# Editing a nanobody against a Thermus DUF4129 protein

The site on this DUF4129 domain-containing protein from Thermus tengchongensis mixes charged and greasy helical surfaces with a proline-rich tail. A binder must cover the nonpolar parts without leaving the neighbouring charges short of partners. Nothing here was measured: all structures and outcomes came from computational prediction.

Target: MPSPEAHRTRALRDAGLAEGLAREAPEWATVLLAHAAHHLLLGWTFARAGEDPFPESYEAAYRRMKQAGVPRRARKIHRELTRLAWKARYLCPSEEEAKALHQQAQALWEEPLGVLPPP

Starting nanobody: QVQLQESGGGLVQAGGSLRLSCAASGRLFRKLSFGWFRQAPGKEREFVATIYWNGDKTYYTDSVKGRFTISRDNAKNTVYLQMNSLKPDDTAVYYCAATLAWTVDPSRPTSWDYWGQGTQVTVSS

Numbering is sequential along each chain, not an antibody scheme. Every edit was on the binder and was made to the baseline, the best design up to that point.

## The binder loops and the target's C-terminal end

The first variant combined W53->A in CDR2 with Y114->F in CDR3. The starting design had no reliable placement, so neither old residue had assignable contacts. The pair improved predicted binding and became the baseline. A53 made no consistent contact, while F114 rested on target L12. Shedding bulk at 53 or presenting a less polar ring to leucine may have helped.

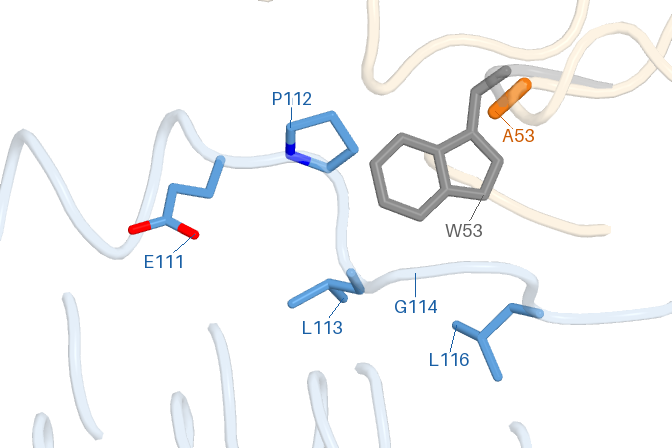
W53->A near target E111 to G114 and L116, with the old side chain gray, the new one orange and target residues blue. These views use one predicted model apiece and draw its polar contacts as dashes; the text counts only contacts that most of the models share.

Next came K31->I in CDR1 with F114->W. K31 had lain against target W109 and E110 and hydrogen-bonded to the backbone of W109 and E111; F114 had covered target L12. Computationally, this variant bound less favorably than the baseline and was dropped. I31 met target W109 and L113, and W114 kept L12. Hydrogen bonds appeared to target G114 and E5, but binder T99 and L100 lost their packing against target R8. The larger ring may have shifted CDR3.

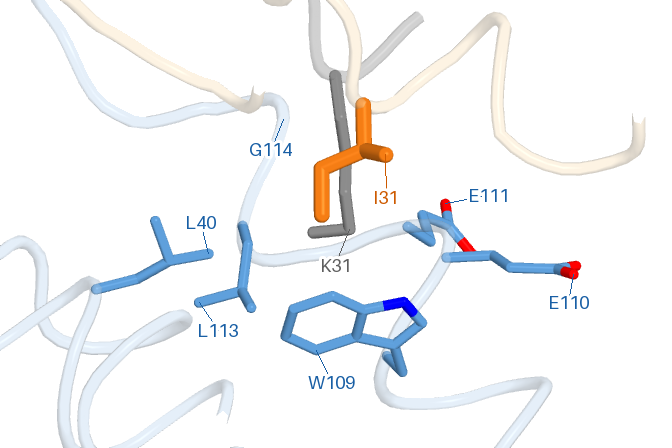
K31->I beside target W109, E110 and L113.

Y52->R and N54->V changed CDR2, where Y52 had leaned on target P118 and N54 had grazed target V115. This was probably a much worse binder, as the model could no longer place it reliably. Aromatic rings stack well on proline, so losing the tyrosine was a plausible cause, though valine may also have strained the loop.

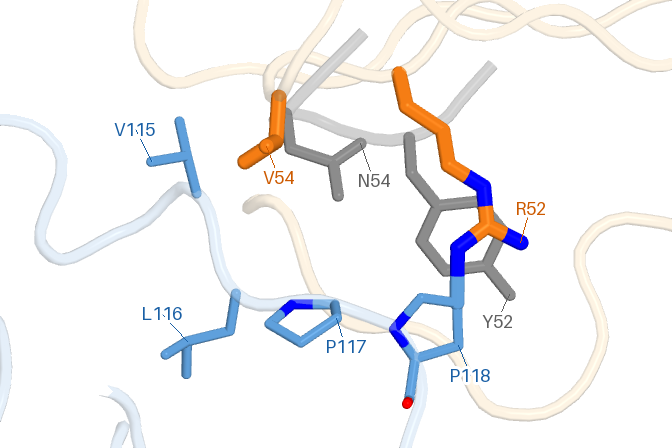
Y52->R and N54->V beside target V115 to P118.

K31->I was then paired with K57->S in CDR2. K31 still had its contacts around target W109, and K57 lay against target P118. The modelled complex was tighter, and both edits were kept. I31 touched target W109, E110 and L113, S57 retained P118, and binder N54 gained a main-chain hydrogen bond with target G114. Some CDR3 packing against target R8 and L40 was lost. Isoleucine plausibly suited the greasy patch, and its presence in both a gain and a loss suggested that its partner edit mattered.

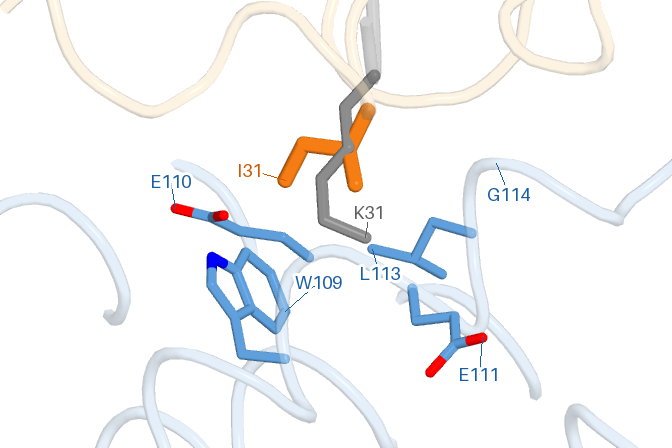
K31->I beside target W109, E110, E111 and L113.

## The proline tail and target R8

S57->F was combined with T99->E in CDR3. S57 had sat against target P118, and T99 had hydrogen-bonded to target R8. The prediction was for severely impaired engagement, with no dependable binding geometry. Glutamate might have paired with arginine, but a nearby opposite charge does not ensure a salt bridge, and phenylalanine may have crowded the tail.

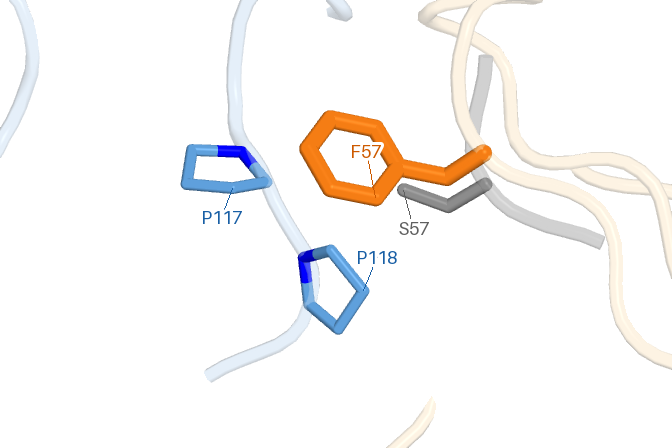
S57->F beside target P117 and P118.

S57->W and T99->D replaced the same partners of target P118 and R8. They greatly weakened predicted binding, and the complex again became uncertain. Both attempts had coupled a large ring with an acid, so either feature could have been responsible.

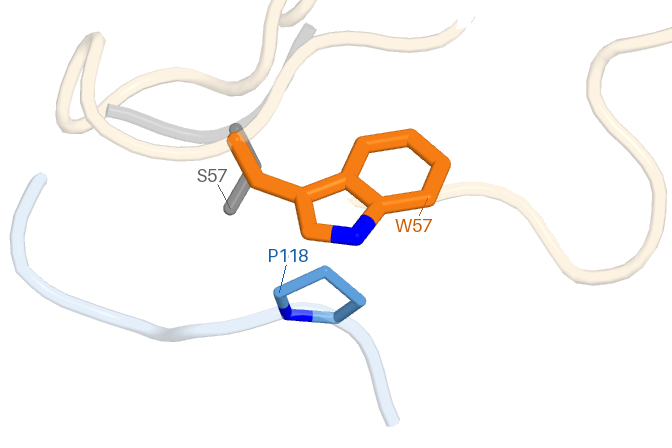
S57->W beside target P118.

Another variant carried R30->E in CDR1 and Y52->H. R30 had only brushed target E110 and G114, while Y52 rested on target P118. In the model it bound far less favorably than the baseline, without settling into a credible position. E30 may have been repelled by target E110, or the smaller, more polar histidine may have covered proline poorly.

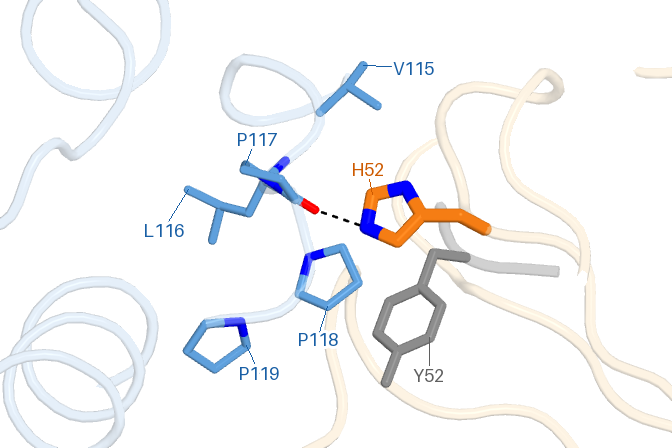
Y52->H beside the target tail, V115 to P119.

N54->D came with S57->Y. N54 had shared a main-chain hydrogen bond with target G114 and touched V115; S57 adjoined target P118. The result was probably a much poorer binder, with no trustworthy placement. Aspartate could in principle keep a main-chain bond, but it added charge beside a nonpolar tail. Aromatics at 57 had repeatedly accompanied large losses, although never as lone edits.

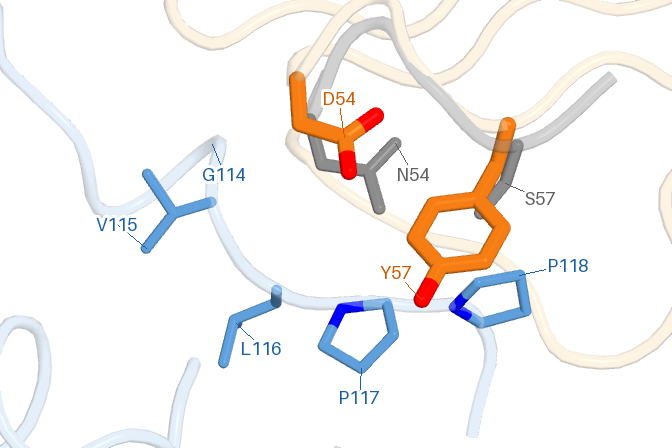
N54->D and S57->Y beside target G114 to P118.

## The helical face

R30->G and T99->L removed a glancing contact with target E110 and G114 and a hydrogen bond to target R8, respectively. The computed complex was tighter, and this became the baseline. G30 had no regular partner and L99 only skimmed R8. However, binder L100 gained a backbone hydrogen bond to R8, and binder T103 and V104 gained hydrogen bonds to target E5. The benefit may have come from reseating CDR3, and the threonine's bond was evidently dispensable.

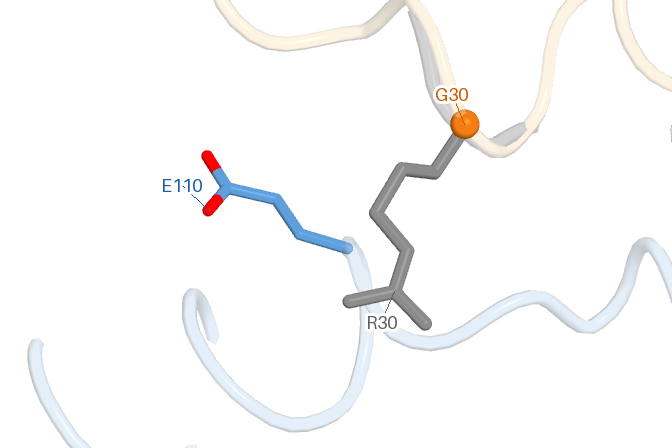
R30->G near target E110.

L28->T in CDR1 was paired with Y59->Q in CDR2. L28 had grazed target W109, and Y59 had no lasting contact. Engagement was predicted to be enhanced, so both were carried forward. T28 lightly touched target W109 and E110, Q59 stayed clear, and binder R27 lost a salt bridge to E110. These contacts did not explain the gain.

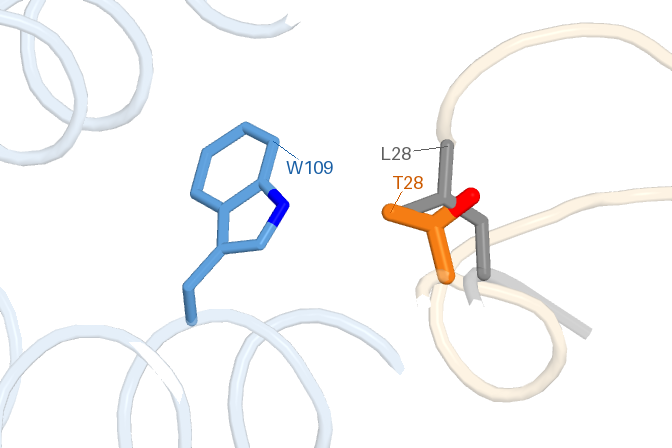
L28->T near target W109.

L100->K and F114->W both altered CDR3. L100 had nestled among target A11, L12, L40 and W109, with its backbone bonded to R8; F114 had covered L12. The edits sharply weakened predicted binding. K100 kept the backbone bond but, of that cluster, reached only L12, and W114 lost steady contact. Binder Q1 and S111 lost backbone bonds to target E19 and R8, and binder D113 left L12. A charged amine probably suited this hydrophobic cluster badly, though W114 had also appeared in an earlier loss.

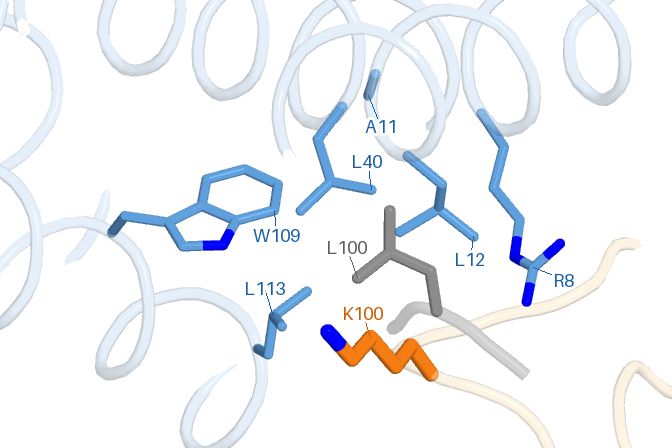
L100->K among target R8, A11, L12, L40 and W109.

## The rim and target L12

R27->Y in CDR1 accompanied F114->I. R27 had lightly touched target Q106 and E110, and F114 lay on target L12. Computationally, the variant compared very unfavorably with the baseline. Y27 reached target A15 and E19, but I114 made no stable contact, and the backbone bonds from binder Q1 to E19 and binder L100 to target R8 disappeared. Isoleucine may have lacked the reach of the ring.

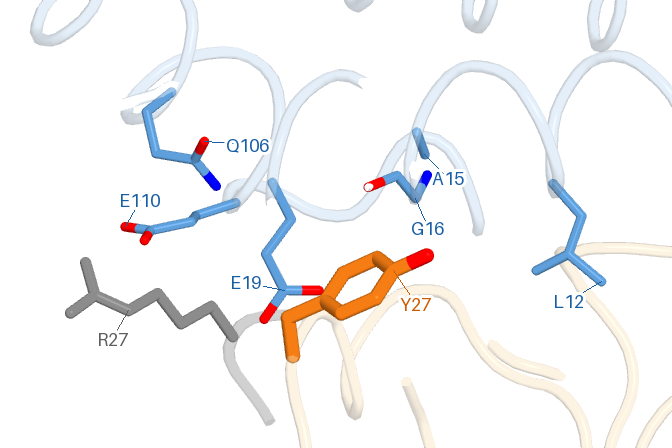
R27->Y near target A15, E19, Q106 and E110.

R27->A and L99->I replaced residues in slight contact with target Q106 and E110 and with target R8, respectively. This was probably a worse binder. A27 lost touch, I99 still skimmed R8, and binder T28 settled against E110. Backbone bonds vanished from binder Q1 to target E19 and from binder L100 and S111 to R8. Branching nearer the backbone at 99 may have distorted CDR3, or R27 may have helped by complementing the acidic rim.

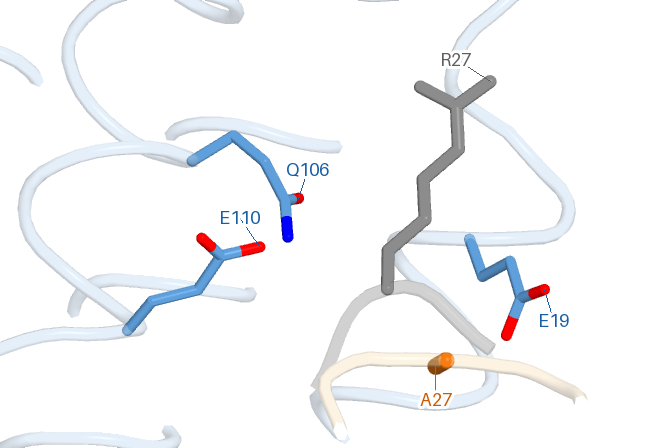
R27->A near target E19, Q106 and E110.

S57->Q and F114->I changed the residues lying against target P118 and L12. The modelled complex was much weaker. Q57 only grazed P118, and I114 again failed to hold L12. Binder L99 and W102 gained packing against target R8 and L40, but binder L100 lost its backbone bond to R8. The repeated loss of L12 cast suspicion on I114 without clearing Q57.

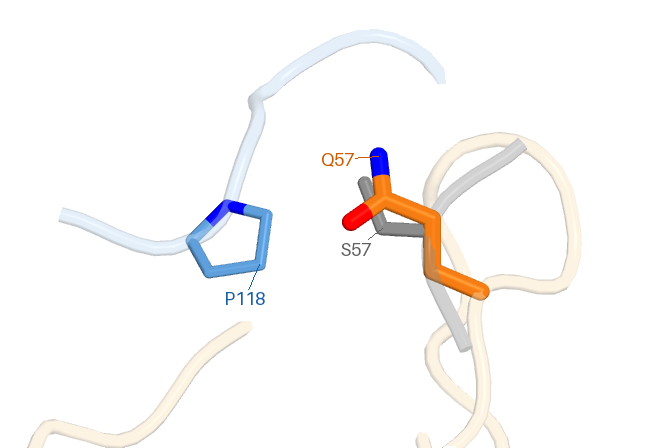
S57->Q beside target P118.

I31->L was combined with F114->Y. I31 had contacted target W109 and L113, and F114 target L12. Engagement was expected to be roughly preserved, and the baseline stayed. L31 kept both partners, while Y114 touched L12 more lightly. Both swaps appeared tolerable, which hinted that the first variant's gain owed more to W53->A, although the background had changed.

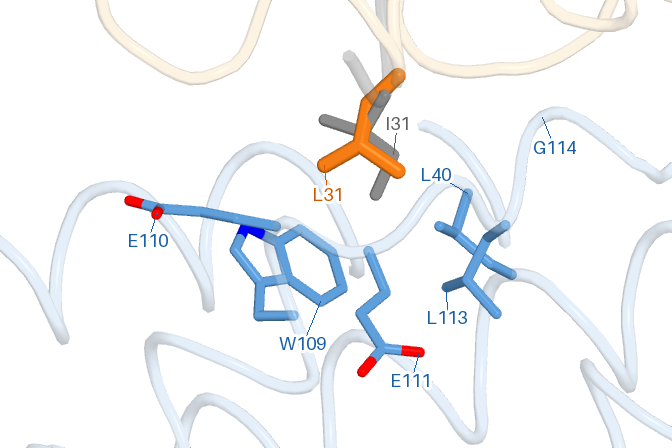
I31->L beside target W109 and L113.

## What the predictions favor

The best design carried L28->T, R30->G, K31->I, W53->A, K57->S, Y59->Q, T99->L and Y114->F. It was predicted to bind far better than the start, with a confidently modelled interface.

Final nanobody: QVQLQESGGGLVQAGGSLRLSCAASGRTFGILSFGWFRQAPGKEREFVATIYANGDSTQYTDSVKGRFTISRDNAKNTVYLQMNSLKPDDTAVYYCAALLAWTVDPSRPTSWDFWGQGTQVTVSS

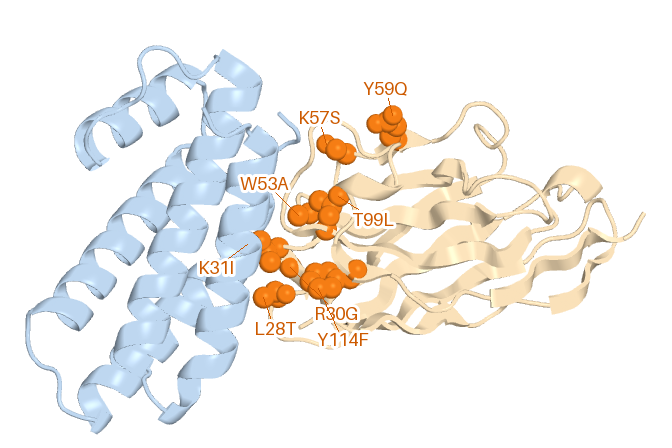
The final complex, with the target pale blue, the binder pale orange and side chains that differ from the start as orange spheres.

The predictions favor a hydrophobic CDR3 anchored by polar bonds. Binder L100 filled the cluster of target A11, L12, L40 and W109, and binder A101 adjoined L40. Binder W102, never edited, lay against target P4, R8, G43, W44 and P119. Target R8 was held by the backbones of binder L100, W102 and S111 and by a salt bridge from binder D113. Binder T103 and V104 bonded to target E5, and binder Q1 to target E19.

Around that core, the model favored phenylalanine or tyrosine at binder 114 for target L12, and isoleucine or leucine at binder 31 for target W109 and L113. Along the tail, it favored binder Y52 and a small S57 against target P118, with binder N54 bonded to the main chain of target G114.

Because edits came in pairs, the cautions are inferences. On the binder, the predictions argue against lysine at 100, acids at 99, bulky residues at 57, tryptophan or isoleucine at 114, and replacing R27, Y52 or N54.